# Reading an Antibody Interface on a Cupin Domain

An arginine sits in a loop of our target, a cupin type-2 domain-containing protein from the Terrabacteria group. Several light-chain residues of the starting antibody Fv gather around it. What should a binder offer this arginine and its neighbors?

Target sequence: MCTDPTPPNLLIHPDRVERFDRGGGVTTLPYVGRWNSGTATVTTGQTVFQPGTGLPLHSHNVEESVLVLDGEATAEIDGEFFDLEAGQATWVPAGVPHRFLNRGEGVLRIYWVYGGRDVTRTITATGETFEHLSAHDKGGAPTV

Starting Fv: VH: EVTLKESGPALVKPTQTLTLTCTFSGFSLTNEWIAVGWIRQPPGKALEWLANINSKDTKYYNPSLKNRLTISKDTSKNQVVLTMTNMDPVDTATYYCARQYEVRMDVWGQGTMVTVSS VL: DIQMTQSPSSLSASVGDRVTITCLASEDIFTWLAWYQQKPGKAPKLLIYAASNLHSGVPSRFSGSGSGTDYTLTISSLQPEDFATYYCQQLFMITSTFGGGTKVEIK

Here is the predicted structure of the unmutated complex.
Amino acid sequence: MCTDPTPPNLLIHPDRVERFDRGGGVTTLPYVGRWNSGTATVTTGQTVFQPGTGLPLHSHNVEESVLVLDGEATAEIDGEFFDLEAGQATWVPAGVPHRFLNRGEGVLRIYWVYGGRDVTRTITATGETFEHLSAHDKGGAPTV
Amino acid sequence: EVTLKESGPALVKPTQTLTLTCTFSGFSLTNEWIAVGWIRQPPGKALEWLANINSKDTKYYNPSLKNRLTISKDTSKNQVVLTMTNMDPVDTATYYCARQYEVRMDVWGQGTMVTVSS
Amino acid sequence: DIQMTQSPSSLSASVGDRVTITCLASEDIFTWLAWYQQKPGKAPKLLIYAASNLHSGVPSRFSGSGSGTDYTLTISSLQPEDFATYYCQQLFMITSTFGGGTKVEIK
């Protein structure tokens, strides 16, 4: 009997991703990245915001595009504000401060794509830089 | 120049419905990041936010007054209308409309005093 | 629903004094806070938006700071025209709320 190699991990099942609790009602579902794709040059995932939640203002070492999957988002990008609904998207250049906020009464789901595999996050208020999804990448207590 | 002006009755009897109109100029409620809101202030008391409406006709209300408030707009007339049912003497206040632009209410009307009494 | 606790409720100060007014939010408002000045018989006027941004035409003696739940308005050198009531407002939740106000009186 031929035992074929395990197929490449080309399909991401949301139910099988390890959820990353950012604290404060914000949860990230990592899809594609260095944790499951050795040759990927992008990093992708979803983030779920409970009503009345958000993240600190921050920037990345790579560009980012975000698509609203469900709900309503307020994006703050380089000091400007945008209200978005499902189907709308943003593009944020590397180094540009930004964040997403759920100012509404429903759950917000966004899909993000970073233009790189080694992604960092810099908190605008403090200037502190850390790796994406590290223990320091929390809105609350670490949960790694 | 952006201006807003409130109009409506100065005196309302208890249980009646108050209807206030905000007429504005210098901007259009077609811009997706602009809203028009209503705020009231009882004499000698703090400001209280009531409602707002944006260009997409999305309406938000103060939760404690939600059952009594209705907001609507007429974009062609540059008007926003607030209706408040079952008025009571405690609702005596100056009523303002204001433009909300993102994280601020940057332009306010002069306000209109509404007295609720028999 | 986010409660805004503003303090002090009133204060007296002399021309030239530094004045600090605070607002505490019951939950994180992500710097979505505005400050307003209101003189008797007049509509409020915007001073500061997004916690720290000075509105166009507002004198530079006014400044705002804060993050999370704690925010402050500072008047660096009080002028006679600055006696008024000051309000903060959170605009993070669309169902917005104001603080209770701070009356600033000139000695």
């Amino acid at each position: 009997m031929c035992t074929d190699p395990t197929p490449p991990n080309l399909l991401i099942h949301p139910d099988r991703v390890e959820r990353f609790d950012r604290g404060g009602g914000v949860t990230t579902l990592p899809y594609v990245g260095r944790w499951n794709s050795g040759t990927a040059t992008v990093t992708t995932g979803q983030t779920v915001f409970q009503p009345g939640t958000g993240l600190p203002l921050h920037s990345h070492n790579v560009e980012e595009s975000v698509l609203v999957l469900d709900g309503e988002a307020t994006a703050e990008i380089d000091g400007e504000f945008f209200d978005l609904e499902a189907g709308q998207a943003t593009w944020v250049p590397a180094g540009v401060p930004h964040r997403f906020l759920n100012r509404g009464e429903g759950v917000l789901r966004i899909y993000w794509v970073y233009g790189g595999r080694d992604v960092t996050r810099t908190i605008t208020a403090t200037g502190e830089t850390f790796e994406h999804l590290s223990a320091h990448d929390k809105g609350g207590a670490p949960t790694v | 120049e952006v201006t807003l002006k409130e109009s409506g009755p100065a005196l309302v009897k208890p249980t009646q419905t108050l209807t206030l109109t905000c007429t504005f100029s210098g901007f259009s409620l077609t811009n997706e990041w602009i809203a028009v809101g209503w705020i009231r202030q009882p004499p000698g008391k703090a400001l209280e936010w009531l409602a707002n409406i944006n260009s997409k006709d999305t309406k938000y209300y103060n939760p404690s007054l939600k059952n009594r408030l209705t907001i609507s707009k007429d974009t062609s007339k540059n008007q926003v209308v607030l209706t408040m049912t079952n008025m009571d003497p405690v609702d005596t206040a100056t009523y303002y409309c204001a433009r909300q632009y993102e994280v601020r209410m940057d332009v306010w009307g002069q306000g209109t005093m509404v007295t609720v009494s028999s | 629903d986010i409660q805004m606790t503003q303090s002090p409720s009133s204060l007296s100060a002399s021309v030239g004094d530094r004045v600090t007014i605070t607002c505490l939010a019951s939950e994180d408002i992500f710097t979505w806070l505005a400050w307003y000045q209101q003189k008797p018989g007049k509509a409020p006027k915007l001073l500061i938006y997004a916690a720290s941004n000075l509105h166009s035409g507002v004198p530079s003696r006014f400044s705002g700071s804060g993050s999370g739940t704690d925010y402050t308005l500072t008047i660096s050198s009080l002028q006679p025209e600055d006696f008024a009531t000051y309000y903060c407002q959170q605009l993070f939740m669309i169902t917005s709320t104001f603080g209770g106000g701070t009356k600033v009186e000139i000695k």

Every structure and outcome here is computed, and none has been checked by experiment. HC and LC mark the binder's heavy and light chains, each numbered sequentially.

## 1. LC p.Ile94Tyr

LC Ile94, in CDR-L3, rests against target Arg103, and their backbones share a hydrogen bond. Would ordering p.Ile94Tyr give us a better binder? No, the prediction is a roughly equivalent one, so the start remains the running best.

Tyrosine preserves both interactions, touches target Gly104 and hydrogen-bonds to target Thr74. Elsewhere, HC Trp33 gains a hydrogen bond to target Phe81's backbone, while LC Phe92 loses target Thr53. Gains and losses may cancel.

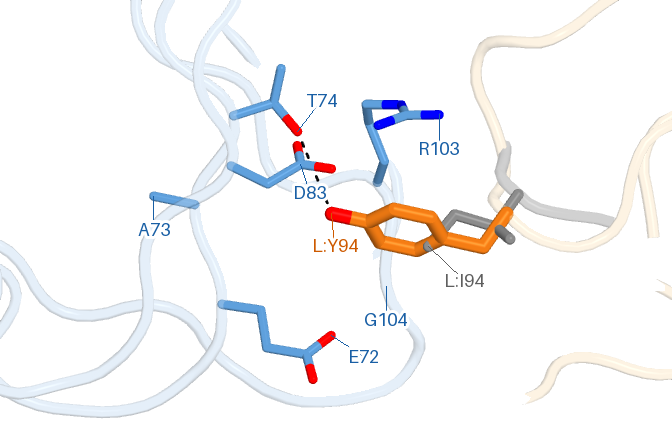
LC p.Ile94Tyr, with the old side chain gray, the new one orange, and target residues including Thr74, Arg103 and Gly104 blue. Dashes in these pictures mark polar contacts in a single prediction; the description keeps to bonds found in a majority of the models.

## 2. LC p.Phe92Ile

In the same loop, LC Phe92 lies against target Gly52, Thr53, Leu101 and Arg103, its backbone hydrogen-bonded to that arginine. Should p.Phe92Ile be avoided? Yes, predicted binding drops sharply.

The variant cannot be placed reliably on the target. Isoleucine is hydrophobic too, but probably cannot cover the surface that a flat ring does.

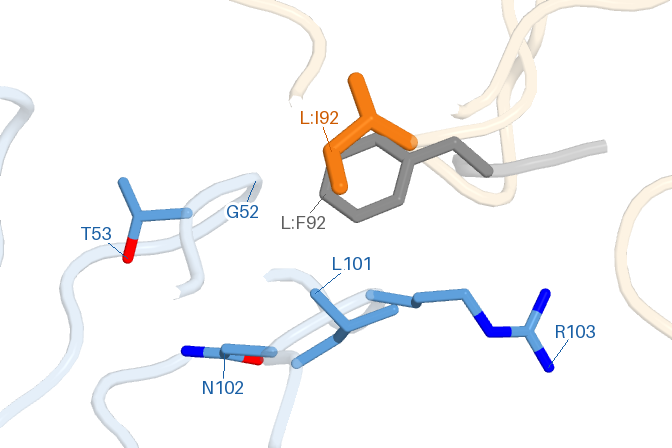
LC p.Phe92Ile beside target Gly52, Thr53, Leu101 and Arg103.

## 3. LC p.Phe30Val

LC Phe30, in CDR-L1, covers target Thr53, Gly54, Leu55 and Leu101, and its backbone hydrogen-bonds to target Arg99. Do we keep or toss p.Phe30Val? Toss it; modelled binding is far worse.

No dependable pose emerges. Glycine leaves backbone exposed for a ring to lie on, and valine is probably too short to fill that role.

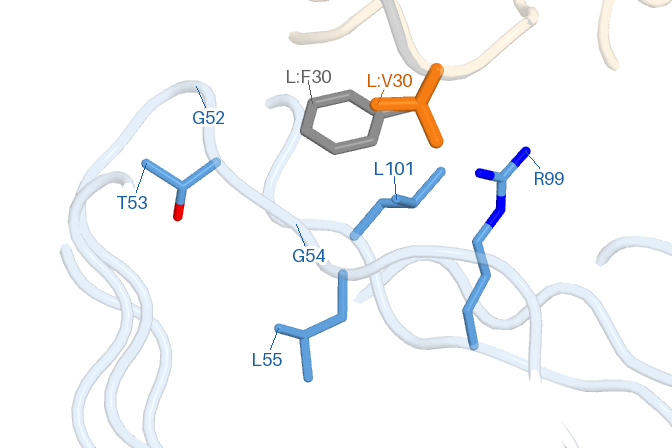
LC p.Phe30Val overlaid on the earlier pose, near target Thr53, Gly54, Leu55 and Leu101.

## 4. LC p.Ile94Thr

We return to LC Ile94, against target Arg103. If we need to match the running best, does p.Ile94Thr clear that bar? No, it is predicted to fall far short.

Its placement is uncertain. Since tyrosine is tolerated, the smaller, polar threonine may offer too little nonpolar surface to the arginine.

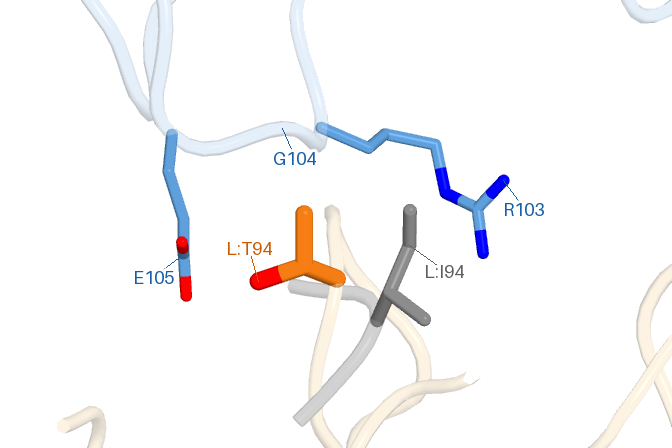
LC p.Ile94Thr overlaid on the earlier pose, near target Arg103, Gly104 and Glu105.

## 5. LC p.Phe92Arg

The ring of LC Phe92 spans target Gly52, Thr53, Leu101 and Arg103. Would p.Phe92Arg give us a better binder? No, we expect a much worse one.

There is no trustworthy pose to inspect. Giving up the ring while bringing positive charge near target Arg103 is a plausible cause.

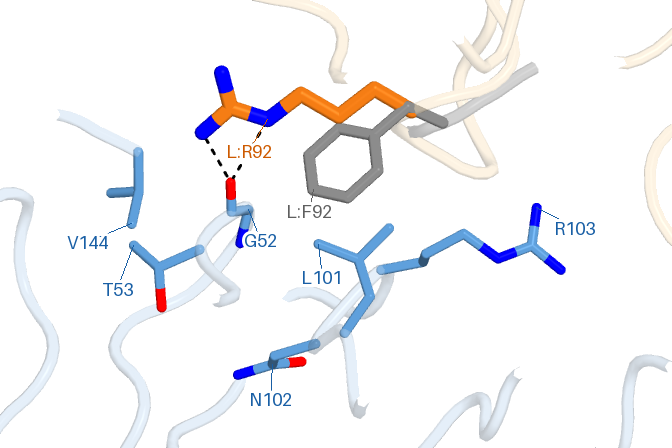
LC p.Phe92Arg with target Gly52, Thr53, Leu101 and Arg103.

## 6. HC p.Trp33Lys

HC Trp33, in CDR-H1, has no consistent contact with the target. Should we avoid p.Trp33Lys? No, it boosts predicted binding, and this variant becomes the running best.

Lysine hydrogen-bonds to the backbone of target Phe81. Its flexibility may help it reach, and its charge probably suits a strand carrying target Glu80 and Asp83.

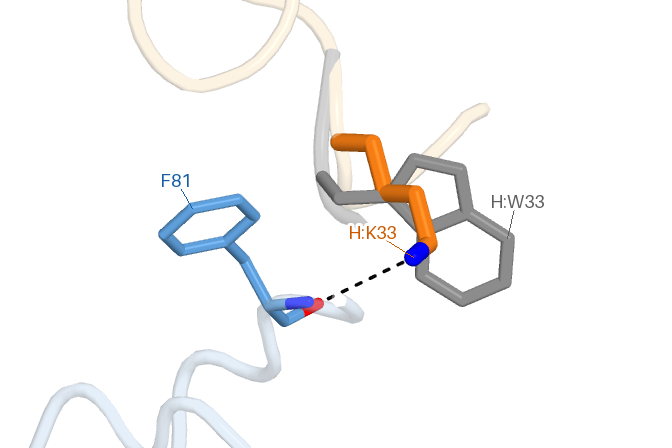
HC p.Trp33Lys beside target Phe81.

## 7. LC p.Thr95Ala

LC Thr95, in CDR-L3, only grazes target Glu105. Is p.Thr95Ala one to keep or toss? Either, since computed binding hardly moves; the running best retains threonine.

Alanine makes no lasting target contact, which suggests that the original touch contributes little.

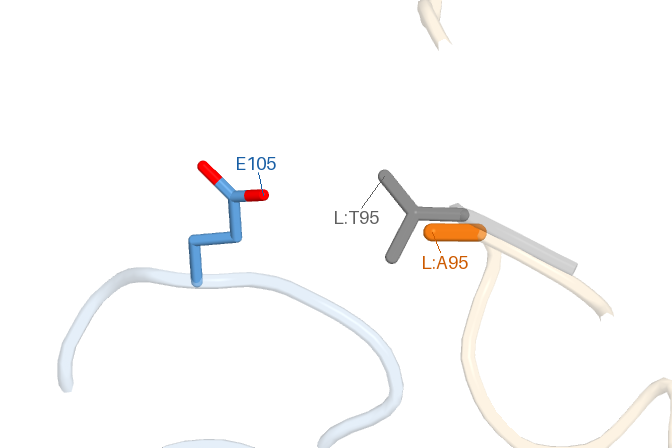
LC p.Thr95Ala beside target Glu105.

## 8. LC p.Ile94Glu

LC Ile94 leans on the positively charged target Arg103, and p.Ile94Glu puts an acid there. Does this variant at least equal the running best? No, its predicted binding is far weaker.

A salt bridge is easy to imagine, but no reliable pose supports one. As with threonine, lost nonpolar packing is the likely cost.

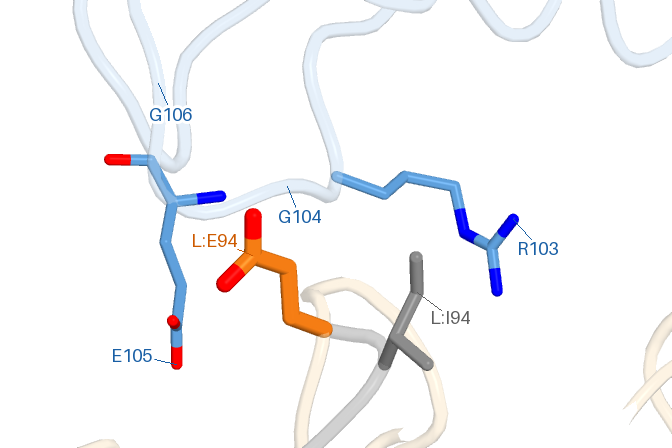
LC p.Ile94Glu overlaid on the earlier pose, near target Arg103, Gly104 and Glu105.

## 9. LC p.Leu91Tyr

LC Leu91, in CDR-L3, hydrogen-bonds to target Arg103 through its own backbone. Would ordering p.Leu91Tyr improve on what we have? No, it models as a far worse binder.

The pose is uncertain, and a backbone contact does not explain a side-chain preference. Perhaps the bulkier ring disturbs the loop's shape.

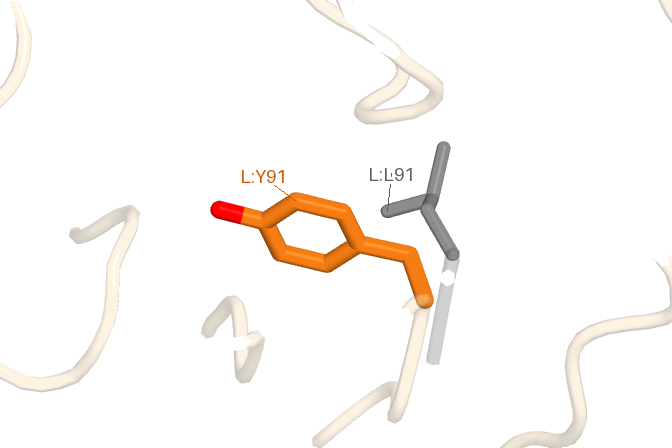
LC p.Leu91Tyr, with no target residue close enough to draw.

## 10. HC p.Val103His

HC Val103, in CDR-H3, sits against target Phe81. Should we steer clear of p.Val103His? Not necessarily; it is predicted to be about neutral, and valine stays.

Histidine meets the same ring, so either side chain seems adequate for this contact.

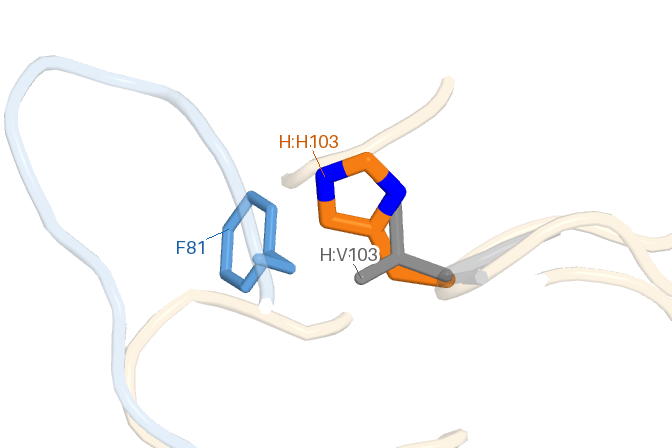
HC p.Val103His beside target Phe81.

## 11. LC p.Met93Val

In the running best, LC Met93 of CDR-L3 touches target Gly52 and Arg103. Keep or toss p.Met93Val? Toss; expected binding worsens greatly.

No convincing pose remains. Valine is short and branches next to the backbone, so it may lack reach or strain the loop.

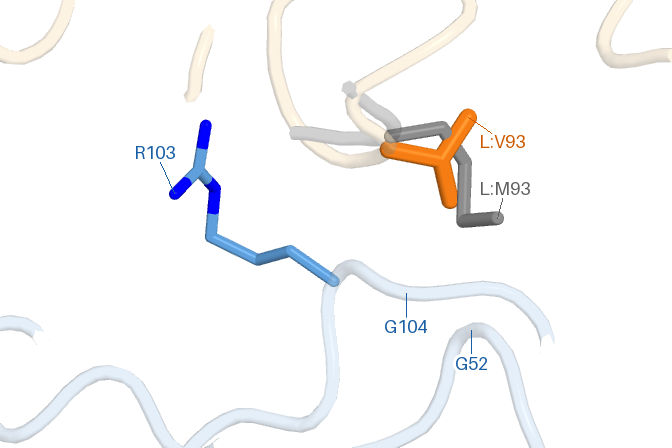
LC p.Met93Val overlaid on the earlier pose, near target Gly52, Arg103 and Gly104.

## 12. LC p.Phe92Arg with HC Lys33

LC Phe92 still contacts target Gly52, Thr53, Leu101 and Arg103. With HC Lys33 now present, does p.Phe92Arg measure up to the running best? No, the prediction again falls far short.

This time we can read the contacts. The new arginine holds only target Gly52, through packing and a hydrogen bond to its backbone. LC Phe30 loses target Thr53 and Gly54, and LC Trp32 loses target Arg103. Gains elsewhere, including a hydrogen bond from HC Thr58 to target Glu72, apparently cannot compensate.

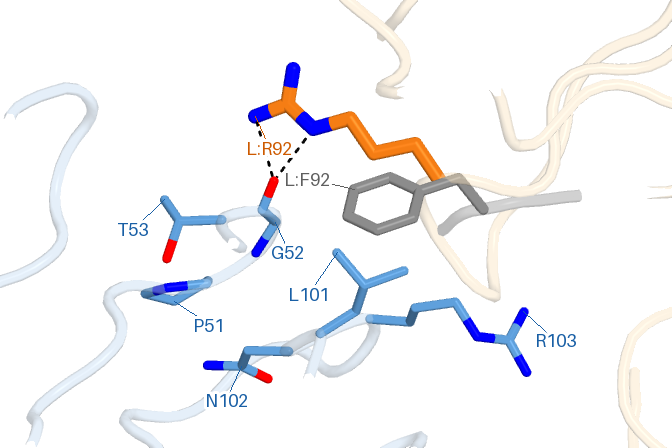
LC p.Phe92Arg among target Pro51, Gly52, Thr53, Leu101 and Arg103.

## 13. LC p.Met93Arg

Consider LC Met93 again, against target Gly52 and Arg103. Would p.Met93Arg give us a better binder? Yes, predicted binding improves, and the mutation joins HC Lys33 in the running best.

Arginine keeps the contact with target Gly52, hydrogen-bonds to the backbones of target Arg103 and Gly104, and forms a salt bridge with target Glu105. Methionine-like reach with a charged tip probably outweighs LC Phe92 losing target Thr53.

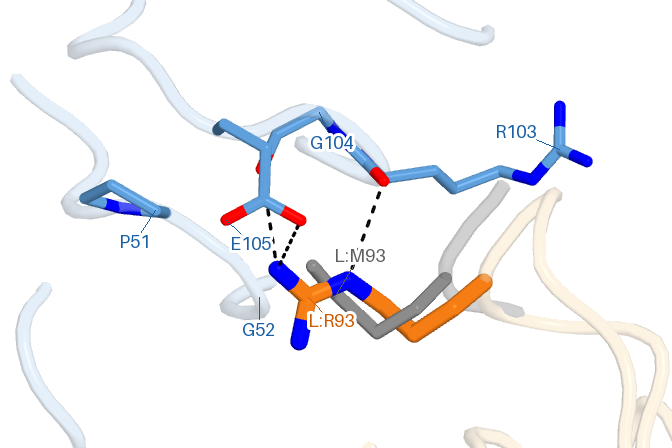
LC p.Met93Arg with target Gly52, Arg103, Gly104 and Glu105.

## 14. LC p.Trp32Leu

LC Trp32, in CDR-L1, presses against target Thr74, Phe81, Leu101 and Arg103. Should p.Trp32Leu be avoided? No, it strengthens modelled binding and is carried forward.

Leucine retains only target Phe81 and Leu101, and LC Phe92 loses the latter. Meanwhile HC Lys33 gains target Phe82, HC Lys56 regains its starting salt bridge with target Glu85, and HC Glu102 approaches the like-charged target Glu80. These mixed changes offer no clear explanation, though a smaller side chain may let the heavy chain settle better.

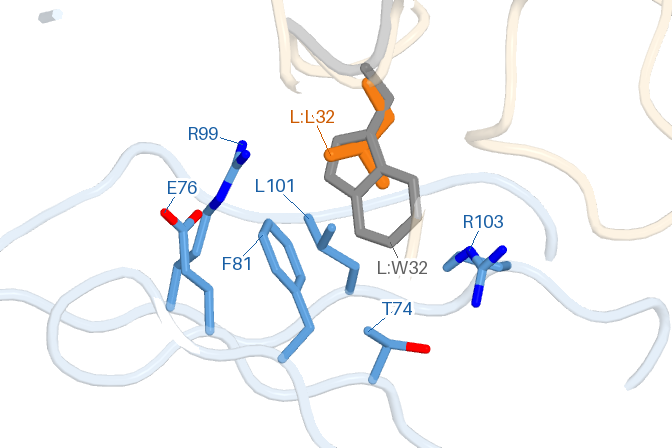
LC p.Trp32Leu with target Thr74, Phe81, Leu101 and Arg103.

## What does this target want?

The best design overall combines HC p.Trp33Lys with LC p.Trp32Leu/p.Met93Arg. Its interface is confidently modelled, and it is predicted to bind far better than the start.

Final Fv: VH: EVTLKESGPALVKPTQTLTLTCTFSGFSLTNEKIAVGWIRQPPGKALEWLANINSKDTKYYNPSLKNRLTISKDTSKNQVVLTMTNMDPVDTATYYCARQYEVRMDVWGQGTMVTVSS VL: DIQMTQSPSSLSASVGDRVTITCLASEDIFTLLAWYQQKPGKAPKLLIYAASNLHSGVPSRFSGSGSGTDYTLTISSLQPEDFATYYCQQLFRITSTFGGGTKVEIK

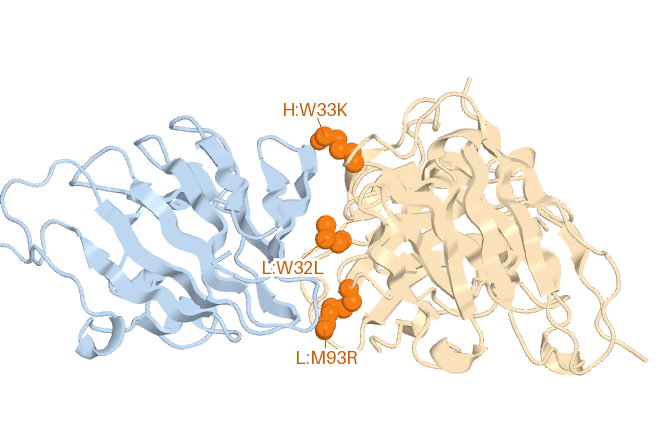
The final complex, with the target pale blue, the binder pale orange and the mutated side chains as orange spheres.

The predictions favor aromatic rings at LC 30 and 92, over the target's Gly52 to Gly54 stretch. Around target Arg103, they favor backbone hydrogen bonds from LC Leu91 and Phe92, plus ample nonpolar surface at LC 94, from isoleucine or tyrosine. At LC 32, leucine is preferred to tryptophan against target Phe81 and Leu101.

They also favor long, positive side chains facing the target's acids. In the final model, LC Arg93 pairs with target Glu105, HC Lys33 with target Glu80, and HC Lys56 with target Glu85.

Alanine at LC 95 and histidine at HC 103 appear tolerated. What do the predictions warn against? Valine at LC 30 or 93, tyrosine at LC 91, isoleucine or arginine at LC 92, and threonine or glutamate at LC 94.